# Mutating a nanobody against a bacterial DUF4406 domain-containing protein

The starting design is a nanobody (VHH) that lies against a bacterial DUF4406 domain-containing protein, with CDR1 and CDR3 hydrogen-bonding along one target strand. Every structure and binding outcome here is computed, not measured.

Target: MSNQRKRETLQVATGEVRGLKVYISGPVTGRPRRNEPAFRRAAERIRAAGHEPLVPLDVVPEGVEGWHEAMRHCLTYLPTCDAVAMLDGWEGSRGARVELIVARACGLAEMRVGGKGSAL

Starting nanobody: QVQLVESGGGLVQAGGSLRLACIASGRNFILVIMAWFRQAPGKEREFVAAIDWTGSKTYYGESVKGRFTISRDNAKNTVYLQMNRLKPEDTAVYFCAATNVLGVRVDDPDEYDFWGQGTQVTVSS

Structure prediction before any mutation:
Amino acid sequence: MSNQRKRETLQVATGEVRGLKVYISGPVTGRPRRNEPAFRRAAERIRAAGHEPLVPLDVVPEGVEGWHEAMRHCLTYLPTCDAVAMLDGWEGSRGARVELIVARACGLAEMRVGGKGSAL
Amino acid sequence: QVQLVESGGGLVQAGGSLRLACIASGRNFILVIMAWFRQAPGKEREFVAAIDWTGSKTYYGESVKGRFTISRDNAKNTVYLQMNRLKPEDTAVYFCAATNVLGVRVDDPDEYDFWGQGTQVTVSS
């Protein structure tokens, strides 16, 4: 088994291998600027790795103010993804915890983004 | 939890080759980096090689660069280490490691949450 088989399986993602569609999940409520910088940094890193990030802040229509309505919009997109990426602090976020449960129910793969003491 | 199981270790003459494999199982994680580390008796754990989930970015420790090749097969959740032109100094327990965290330093063992039990590689002179 070799790099060739792996490349054939994932050929679209990196010029020959198709990227994964990755839903970014993390805390929004109660964070400065709704934690947008963390979502944007995660999106940049996922994109740089050859994948397609989905930022939930971008899929909630302007003017939506309620948690339930925002969640309804987000949950229409989440099952269309291949994976979920959890931001730091997700354990304390009700929305992120719900999104992870739904992702697991849909068979999405799981990853995390950042959060260690790394300069990256 | 993710379980990593190494295989392919053994005894080989200097100048020979071995191919290690590490199979991941358990939770459905994207193992964004998979890596090999090694530890000789009385020494610190040393970075050997790492590979990203796409297989397009590879990293090597200076002592093995040009002799070892890392690869992965995501359909099998497996990472491989082809070790050529082996030297007695390559004798060590080789550990498979993995993380599902994007943006880590690949050569830092503290960045890896999942570890195998190791496989012994012994290179005789």
């Amino acid at each position: 088994m070799s790099n060739q088989r792996k490349r054939e399986t994932l050929q679209v993602a990196t010029g020959e291998v198709r990227g994964l569609k990755v839903y970014i999940s993390g805390p929004v409520t109660g964070r400065p600027r709704r934690n947008e910088p963390a979502f944007r940094r995660a999106a940049e890193r996922i994109r740089a790795a050859g994948h397609e990030p989905l930022v939930p802040l971008d899929v909630v229509p302007e003017g939506v103010e309620g948690w339930h309505e925002a969640m309804r919009h987000c949950l229409t997109y989440l099952p269309t993804c291949d994976a979920v990426a959890m931001l730091d602090g997700w354990e304390g976020s009700r929305g992120a915890r719900v999104e992870l449960i739904v992702a697991r129910a849909c068979g999405l793969a799981e990853m995390r983004v950042g959060g260690k003491g790394s300069a990256l | 939890q993710v379980q990593l199981v190494e295989s392919g270790g053994g005894l080989v003459q200097a100048g020979g080759s071995l191919r290690l494999a590490c199979i991941a199982s358990g939770r459905n994680f994207i193992l964004v980096i998979m890596a090999w580390f090694r530890q000789a008796p009385g020494k610190e754990r040393e970075f050997v090689a790492a590979i990203d989930w796409t297989g397009s970015k590879t990293y090597y420790g200076e002592s093995v660069k040009g002799r070892f090749t890392i690869s992965r097969d995501n359909a099998k959740n497996t990472v491989y280490l082809q070790m050529n032109r082996l030297k007695p100094e390559d004798t060590a327990v080789y550990f498979c490691a993995a993380t599902n965290v994007l943006g880590v330093r690949v050569d830092d063992p503290d960045e890896y949450d999942f570890w195998g039990q190791g496989t012994q590689v012994t290179v005789s002179s």

Numbering is sequential along each chain, with no antibody scheme. Binder Asn28 and Ile30 pair backbones with target Glu110, while binder Asn100 and Leu102 do so with target Arg112. Several binder side chains gather around target Met111, and CDR2's Trp53 meets target His51.

Each mutant is built on and compared with the working design, the best so far. Mutations are always in the binder.

## Phe29Thr/Arg105Gly

Phe29 packs against target Glu110, and Arg105 grazes target Leu120. Predicted affinity falls. The pose shifts, Thr29 hardly reaches Glu110, and Gly105 has no lasting contact. Losing the ring's broad surface may matter, though the two mutations cannot be separated.

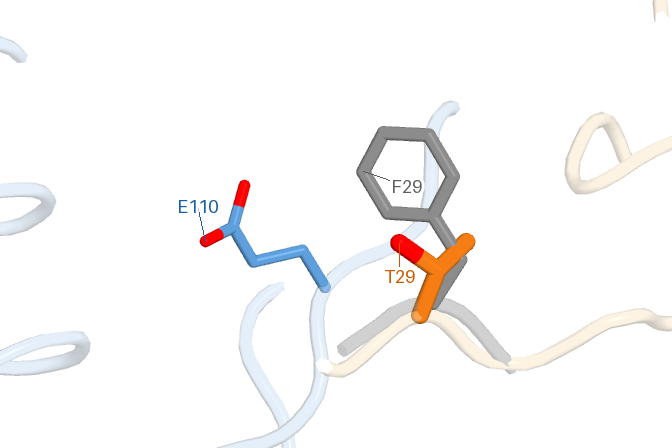
Phe29Thr by target Glu110, with the old binder laid onto the new pose; close-ups show old side chains gray, new ones orange and target residues blue. These views use one predicted model apiece and draw its polar contacts as dashes; the description keeps to bonds found in a majority of the models.

## Trp53Tyr/Val101Ile

Trp53 hydrogen-bonds to target His51 and rests on it and Met111, while Val101 contacts target Arg112 and Gly114. This pair is predicted to boost binding and becomes the working design.

Tyr53 gives up the hydrogen bond but lies against target Val17, Leu20 and His51, and Ile101 keeps Arg112. Binder Leu102 gains target Ala49 as binder Ile30 loses target Ala83. The smaller ring may fit this largely nonpolar patch better.

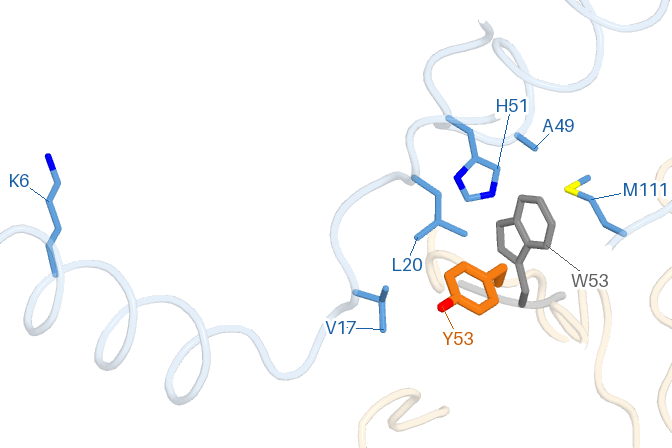
Trp53Tyr among target Val17, Leu20, His51 and Met111.

## Lys57Arg/Arg105Ser

Lys57 hydrogen-bonds to the backbone of target Ala48, and Arg105 brushes target Ala119. Predicted affinity is essentially unchanged, so the working design stays. Arg57 makes the same bond, as either basic side chain can, and Ser105 has no steady partner. A new salt bridge from binder Asp113 to target Lys116 brings no net gain.

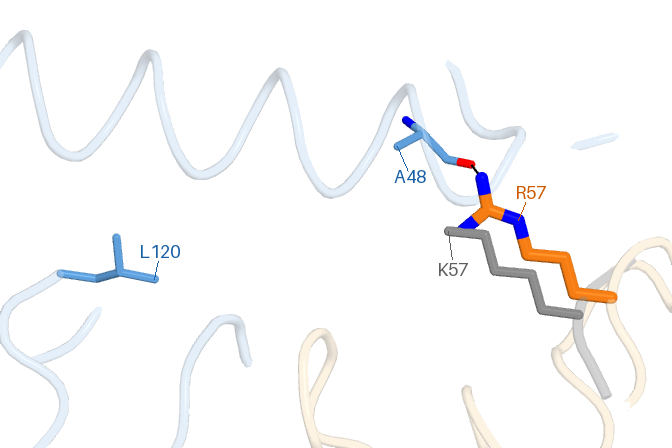
Lys57Arg with target Ala48 and Leu120.

## Tyr53Lys/Gly55Asn/Ile101Leu/Leu102Tyr

Tyr53 covers the target's Val17/Leu20/His51 patch, Gly55 has no steady contact, and Ile101 rests on target Arg112. Leu102 nestles among target Arg45, Ile46, Ala49, Met111 and Val113. The mutant ranks far worse and has no reliable pose. A charge on the nonpolar patch or a bulky ring at 102 could each be responsible.

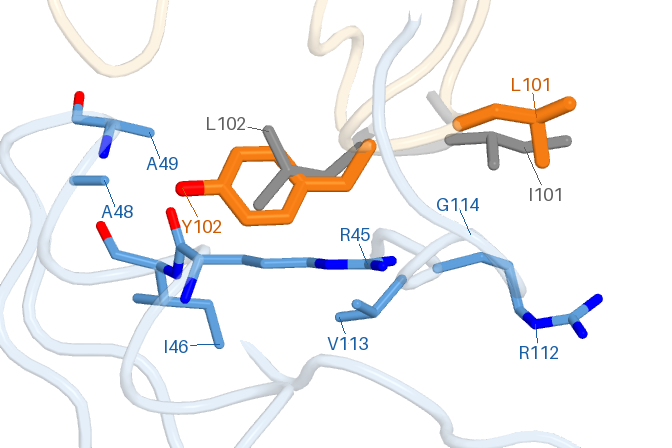
Leu102Tyr and Ile101Leu laid onto the earlier pose, near target Arg45, Ile46 and Arg112.

## Ile30Thr/Thr54Val

Ile30 packs against target Leu20 and Ala109, while Thr54 skims the target loops around Val17 and Gly50. Predicted affinity drops sharply. Yet Thr30 keeps the backbone bond to target Glu110 and touches Leu20 and Met111, and Val54 still only skims. The contacts explain little, although a hydroxyl in nonpolar surroundings may be costly.

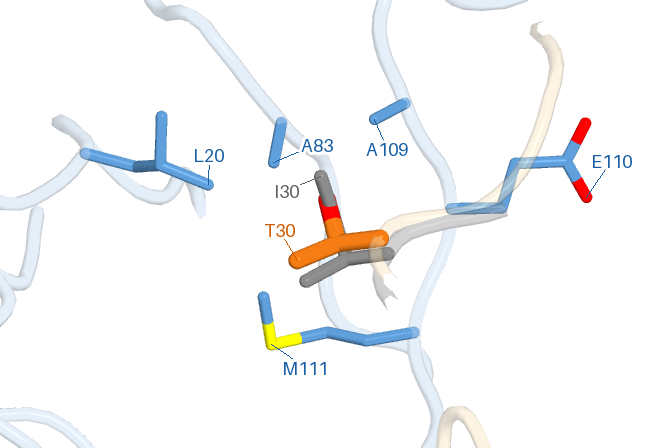
Ile30Thr beside target Leu20, Ala109 and Met111.

## Phe29Val/Tyr53Thr/Ile101Val/Gly103Asn

Phe29, Tyr53 and Ile101 contact target Glu110, the Leu20 patch and Arg112 respectively, and Gly103 grazes target Gly117 and Ser118. The result is expected to be a much weaker binder, with no dependable placement. Valine at 101 was present at the start, so losing two rings or the glycine seems the likelier cause.

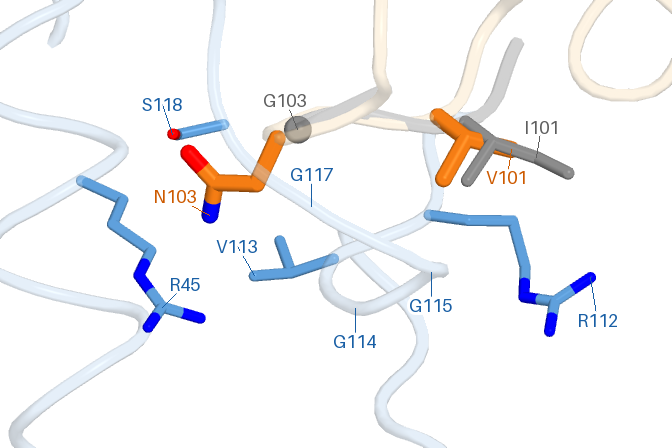
Gly103Asn and Ile101Val near target Arg45, Arg112 and Gly117.

## Gly103Glu/Arg105Ile

Both original residues only brush the target's tail, Gly103 at Gly117 and Ser118, and Arg105 at Ala119. Predicted affinity decreases greatly. Glu103 does form a salt bridge with target Arg45, but Ile105 finds no partner and binder Leu102 loses target Ala49. Perhaps the loop needs glycine's flexibility more than it needs an ion pair.

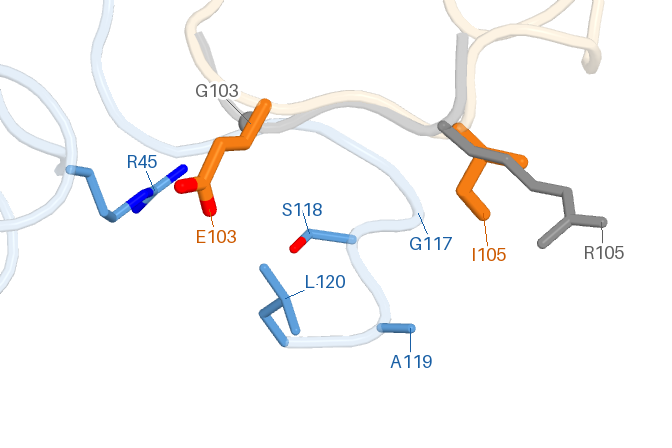
Gly103Glu and Arg105Ile with target Arg45 and Gly117 through Leu120.

## Asn100Leu/Leu102Ser

Both positions pair backbones with target Arg112. Asn100 also touches target Met111, and Leu102 sits between target helix and strand. The mutations are predicted to diminish binding severely, and no convincing pose emerges. Serine probably leaves that nonpolar niche underfilled, though Leu100 may contribute.

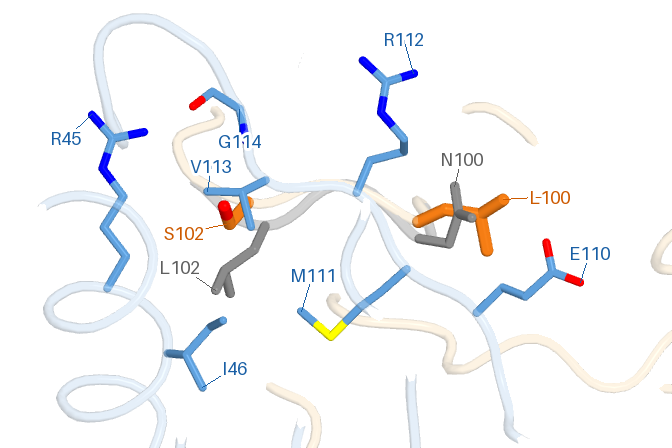
Leu102Ser and Asn100Leu laid onto the earlier pose, by target Ile46, Met111 and Arg112.

## Asn100Glu/Ile101Thr

Asn100 lies on target Met111 and bonds to the Arg112 backbone, while Ile101 packs against Arg112. This mutant ranks far worse, and its position on the target is uncertain. Added charge and polarity may suit the strand poorly, particularly with acidic target Glu110 nearby.

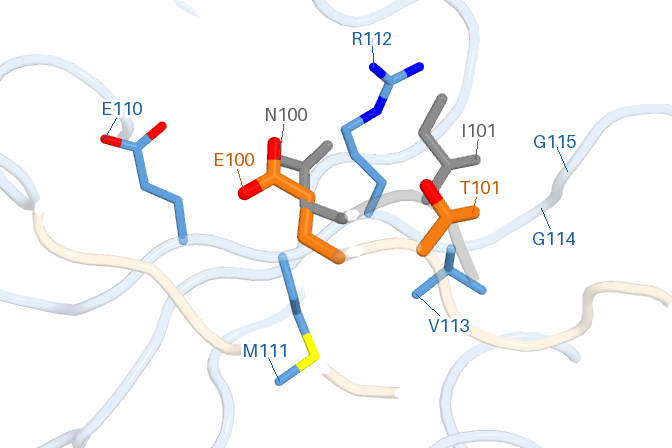
Asn100Glu and Ile101Thr along target Glu110 through Gly115.

## Phe29Trp/Gly55Pro

Phe29 rests on target Glu110, and Gly55 has no regular partner. Predicted affinity falls steeply. Trp29 still reaches Glu110 and Pro55 grazes target Ala49, but the pose moves. Binder Asn28 and Lys57 lose hydrogen bonds to target Leu108 and Ala48, and binder Leu102 leaves Ala49. Either the larger ring or the rigid proline could displace the loops.

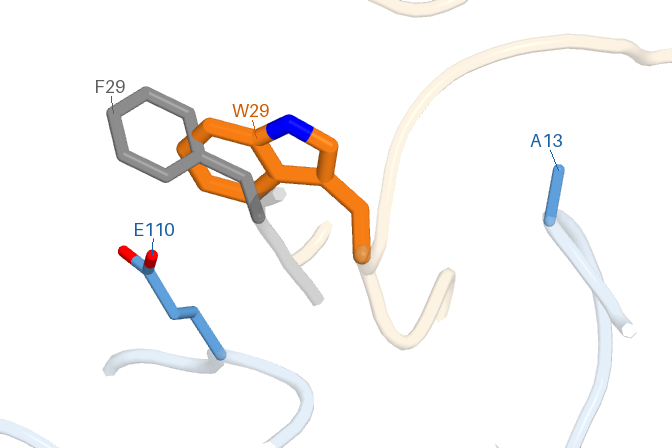
Phe29Trp with target Ala13 and Glu110.

## Gly55Pro/Gly103Asn

Gly55 makes no steady contact, and Gly103 lightly touches target Gly117 and Ser118. The mutant is expected to be a weaker binder. Asn103 packs against target Arg45, while Pro55 stays clear of the target. Binder Lys57 again loses its bond to target Ala48, which suggests that proline reshapes CDR2.

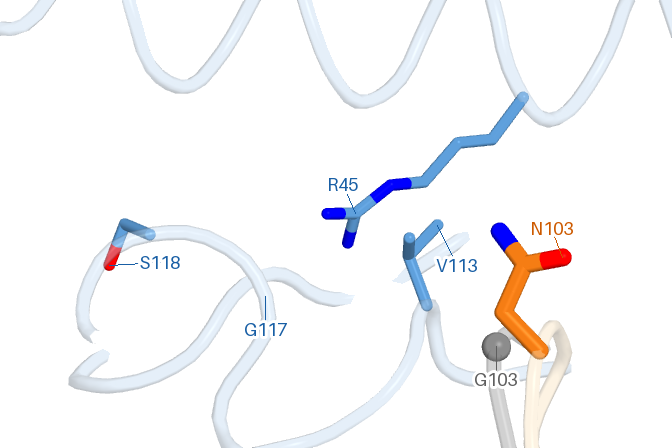
Gly103Asn near target Arg45, Gly117 and Ser118.

## Ile30Tyr/Val104Phe

Ile30 sits against target Leu20 and Ala109, whereas binder Val104 has no lasting target contact. Predicted affinity decreases sharply, with no trustworthy pose. Tyrosine is plausibly too large for a site so close to the paired backbones, but Phe104 cannot be cleared.

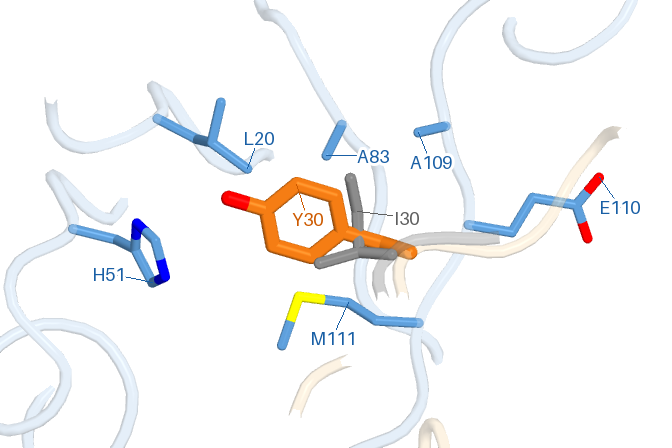
Ile30Tyr laid onto the earlier pose, among target Leu20, Ala109 and Met111.

## Val32Gly/Leu102Ile

Val32 touches target Met111, and Leu102 spans from target Ile46 to Val113. The pair ranks far worse and yields no well-defined complex. Glycine removes a side chain and may loosen CDR1, while isoleucine changes the shape at 102. Which matters more is unresolved.

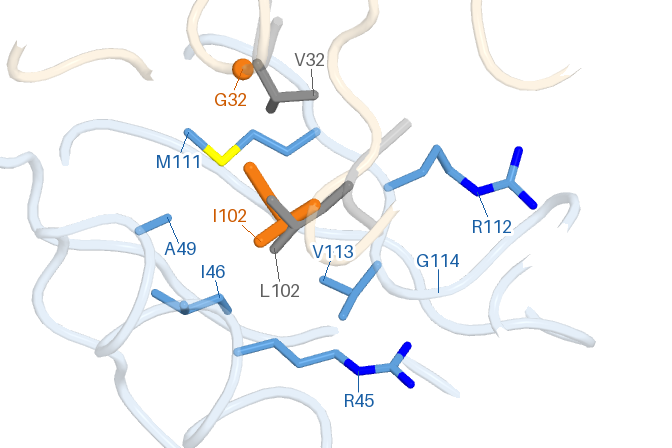
Leu102Ile and Val32Gly near target Ile46, Met111 and Val113.

## Ile30Val/Asp52Glu/Tyr53Ile/Gly103Leu

Ile30 contacts target Leu20 and Ala109, and Tyr53 covers target Val17, Leu20 and His51. Asp52 grazes target Ala49, and Gly103 the target's tail. These mutations are predicted to diminish binding greatly.

Val30 preserves isoleucine's contacts, but Ile53 leaves the patch, and Glu52 and Leu103 touch little or nothing. The pose shifts, gaining some backbone hydrogen bonds but breaking binder Arg27's salt bridge with target Glu110. Losing the ring at 53 is one plausible cause.

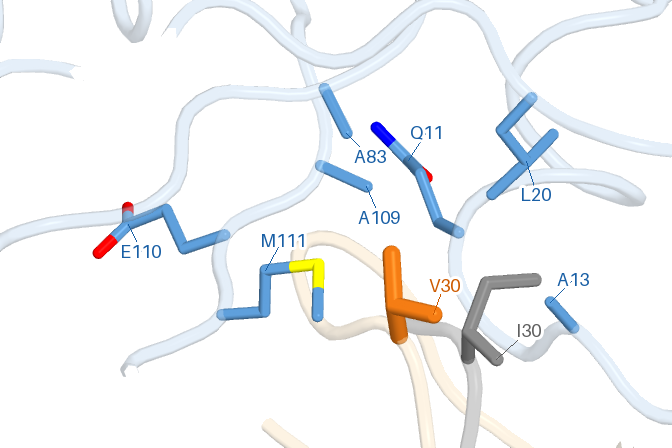
Ile30Val by target Leu20, Ala109 and Glu110, with the old binder laid onto the new pose.

## Ile30Asn/Tyr59Met

Ile30 combines nonpolar packing with a backbone bond to target Glu110, while Tyr59 has no steady contact. Predicted affinity falls a long way. In a shifted pose, Met59 reaches target Ser118, but Asn30 loses both its packing and its bond, and binder Arg27's salt bridge breaks. As with threonine, polarity at 30 looks unwelcome.

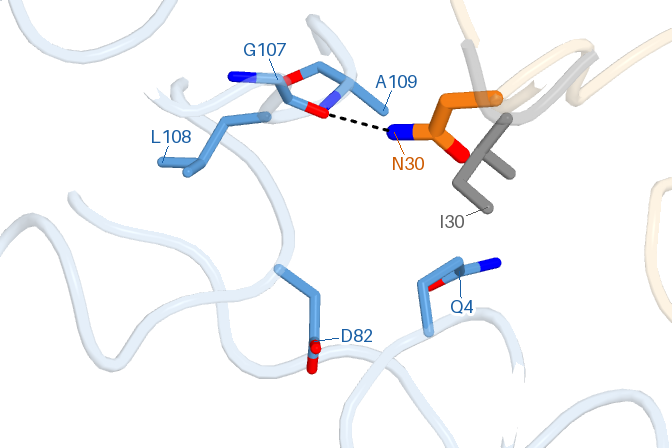
Ile30Asn near target Asp82, Gly107 and Ala109, with the old binder laid onto the new pose.

## Ile30Val/Val32Asn

Ile30 packs against target Leu20 and Ala109, and Val32 against target Met111. Predicted affinity rises, making this the working design.

Val30 keeps its backbone bond and contacts target Leu20, Ala109, Glu110 and Met111. Asn32 hydrogen-bonds to target His51, replacing the kind of bond Trp53 once supplied. Valine seems to preserve the nonpolar fit while the amide satisfies a polar neighbor. Val30 also appeared in a much poorer mutant, so context evidently matters.

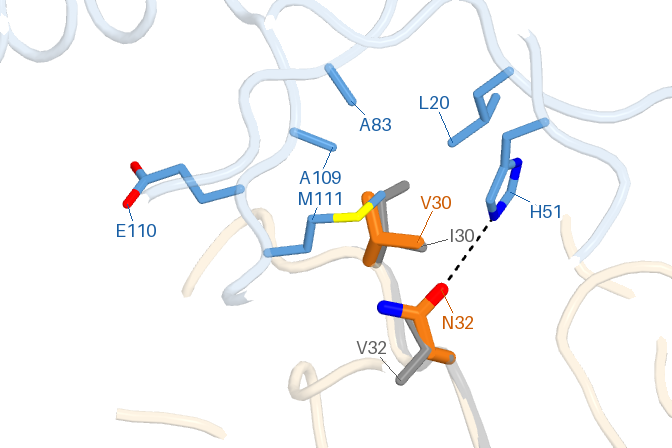
Ile30Val and Val32Asn with target Leu20, His51 and Met111.

## Asp52Phe/Asn100Tyr/Leu102Val/Glu111Asp

Asp52 grazes target Ala49, Asn100 touches target Met111, and Leu102 packs against target Arg45, Ile46 and Ala49. Binder Glu111 contacts target Lys116 and the Gly117 backbone. The mutant is expected to be a stronger binder and takes over as the working design.

Phe52 now packs on target Ala49. Tyr100 lies against target Met111, Arg112 and Leu120, and hydrogen-bonds to Leu120's backbone. Val102 gives up the helix for target Val113 but keeps its backbone bonds, while Asp111 loses contact. Binder Arg27 and Phe29 also engage Leu120, and binder Thr54 pairs backbones with target Val17. The new rings probably bury more surface and help hold the target's tail, though no mutation is isolated.

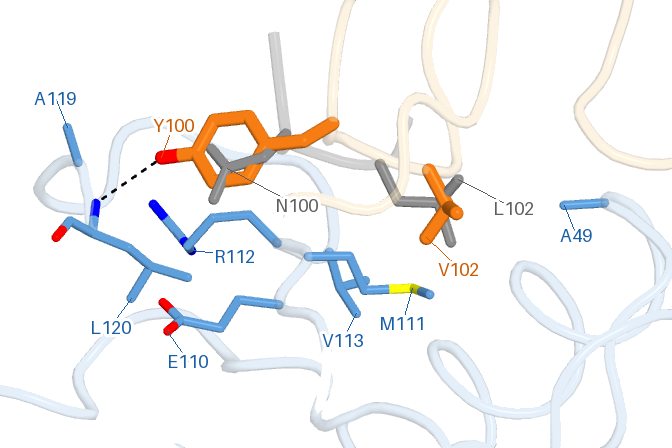
Leu102Val and Asn100Tyr near target Met111, Arg112, Val113 and Leu120.

## Lys57Leu/Gly103Arg

Lys57 bonds to the backbone of target Ala48, and Gly103 brushes target Arg45. Predicted affinity drops heavily, and the pose becomes unreliable. Leucine's side chain cannot donate that hydrogen bond, and Arg103 may be repelled by Arg45 or restrict the loop.

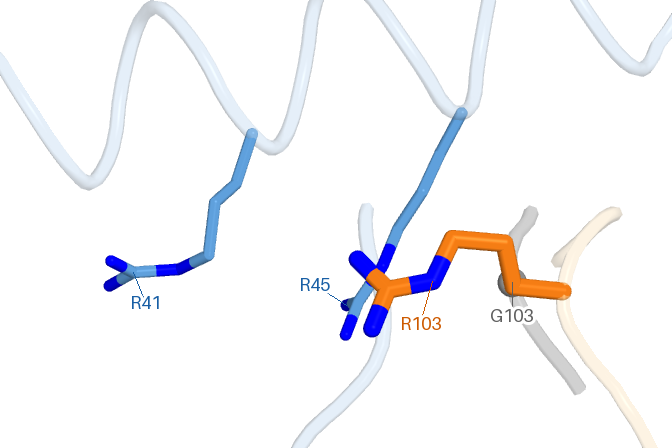
Gly103Arg laid onto the earlier pose, near target Arg41 and Arg45.

## The resulting design and the target's preferences

The best design carries Ile30Val/Val32Asn/Asp52Phe/Trp53Tyr/Asn100Tyr/Val101Ile/Leu102Val/Glu111Asp. It ranks far better than the start, with a confidently predicted interface.

Final nanobody: QVQLVESGGGLVQAGGSLRLACIASGRNFVLNIMAWFRQAPGKEREFVAAIFYTGSKTYYGESVKGRFTISRDNAKNTVYLQMNRLKPEDTAVYFCAATYIVGVRVDDPDDYDFWGQGTQVTVSS

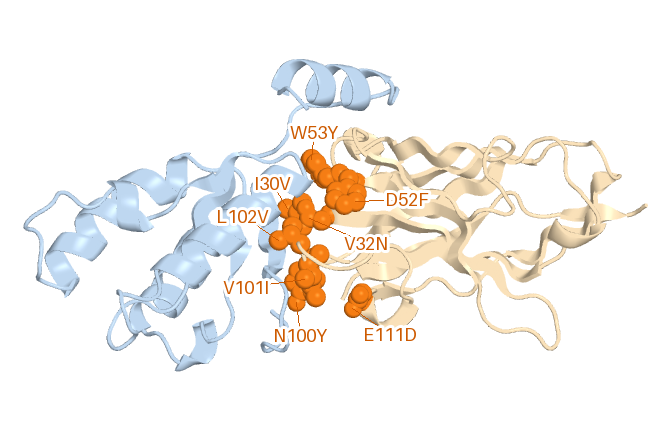
The final complex, with target pale blue, binder pale orange and side chains that differ from the start as orange spheres.

The predictions favor keeping the backbone pairing of binder positions 28, 30, 100 and 102 with target Glu110, Arg112 and Gly114. Compact nonpolar side chains suit it: valine or isoleucine at 30 and 101, and valine or leucine at 102.

Around that core, they favor aromatic rings, with Phe29 on target Glu110 and Leu120, Phe52 on target Ala49, Tyr53 on target Leu20 and His51, and Tyr100 on target Met111 and Leu120. Polar groups fit where they have partners: Arg27 with target Glu110, Asn32 with target His51, and lysine or arginine at 57 with the target's Ala48 backbone.

The predictions disfavor polar or bulky residues at 30 and 102, losing the ring at 29 or 53, proline at 55, and every tested replacement of Gly103. Because mutations always came in groups, these are patterns rather than proven single-residue effects.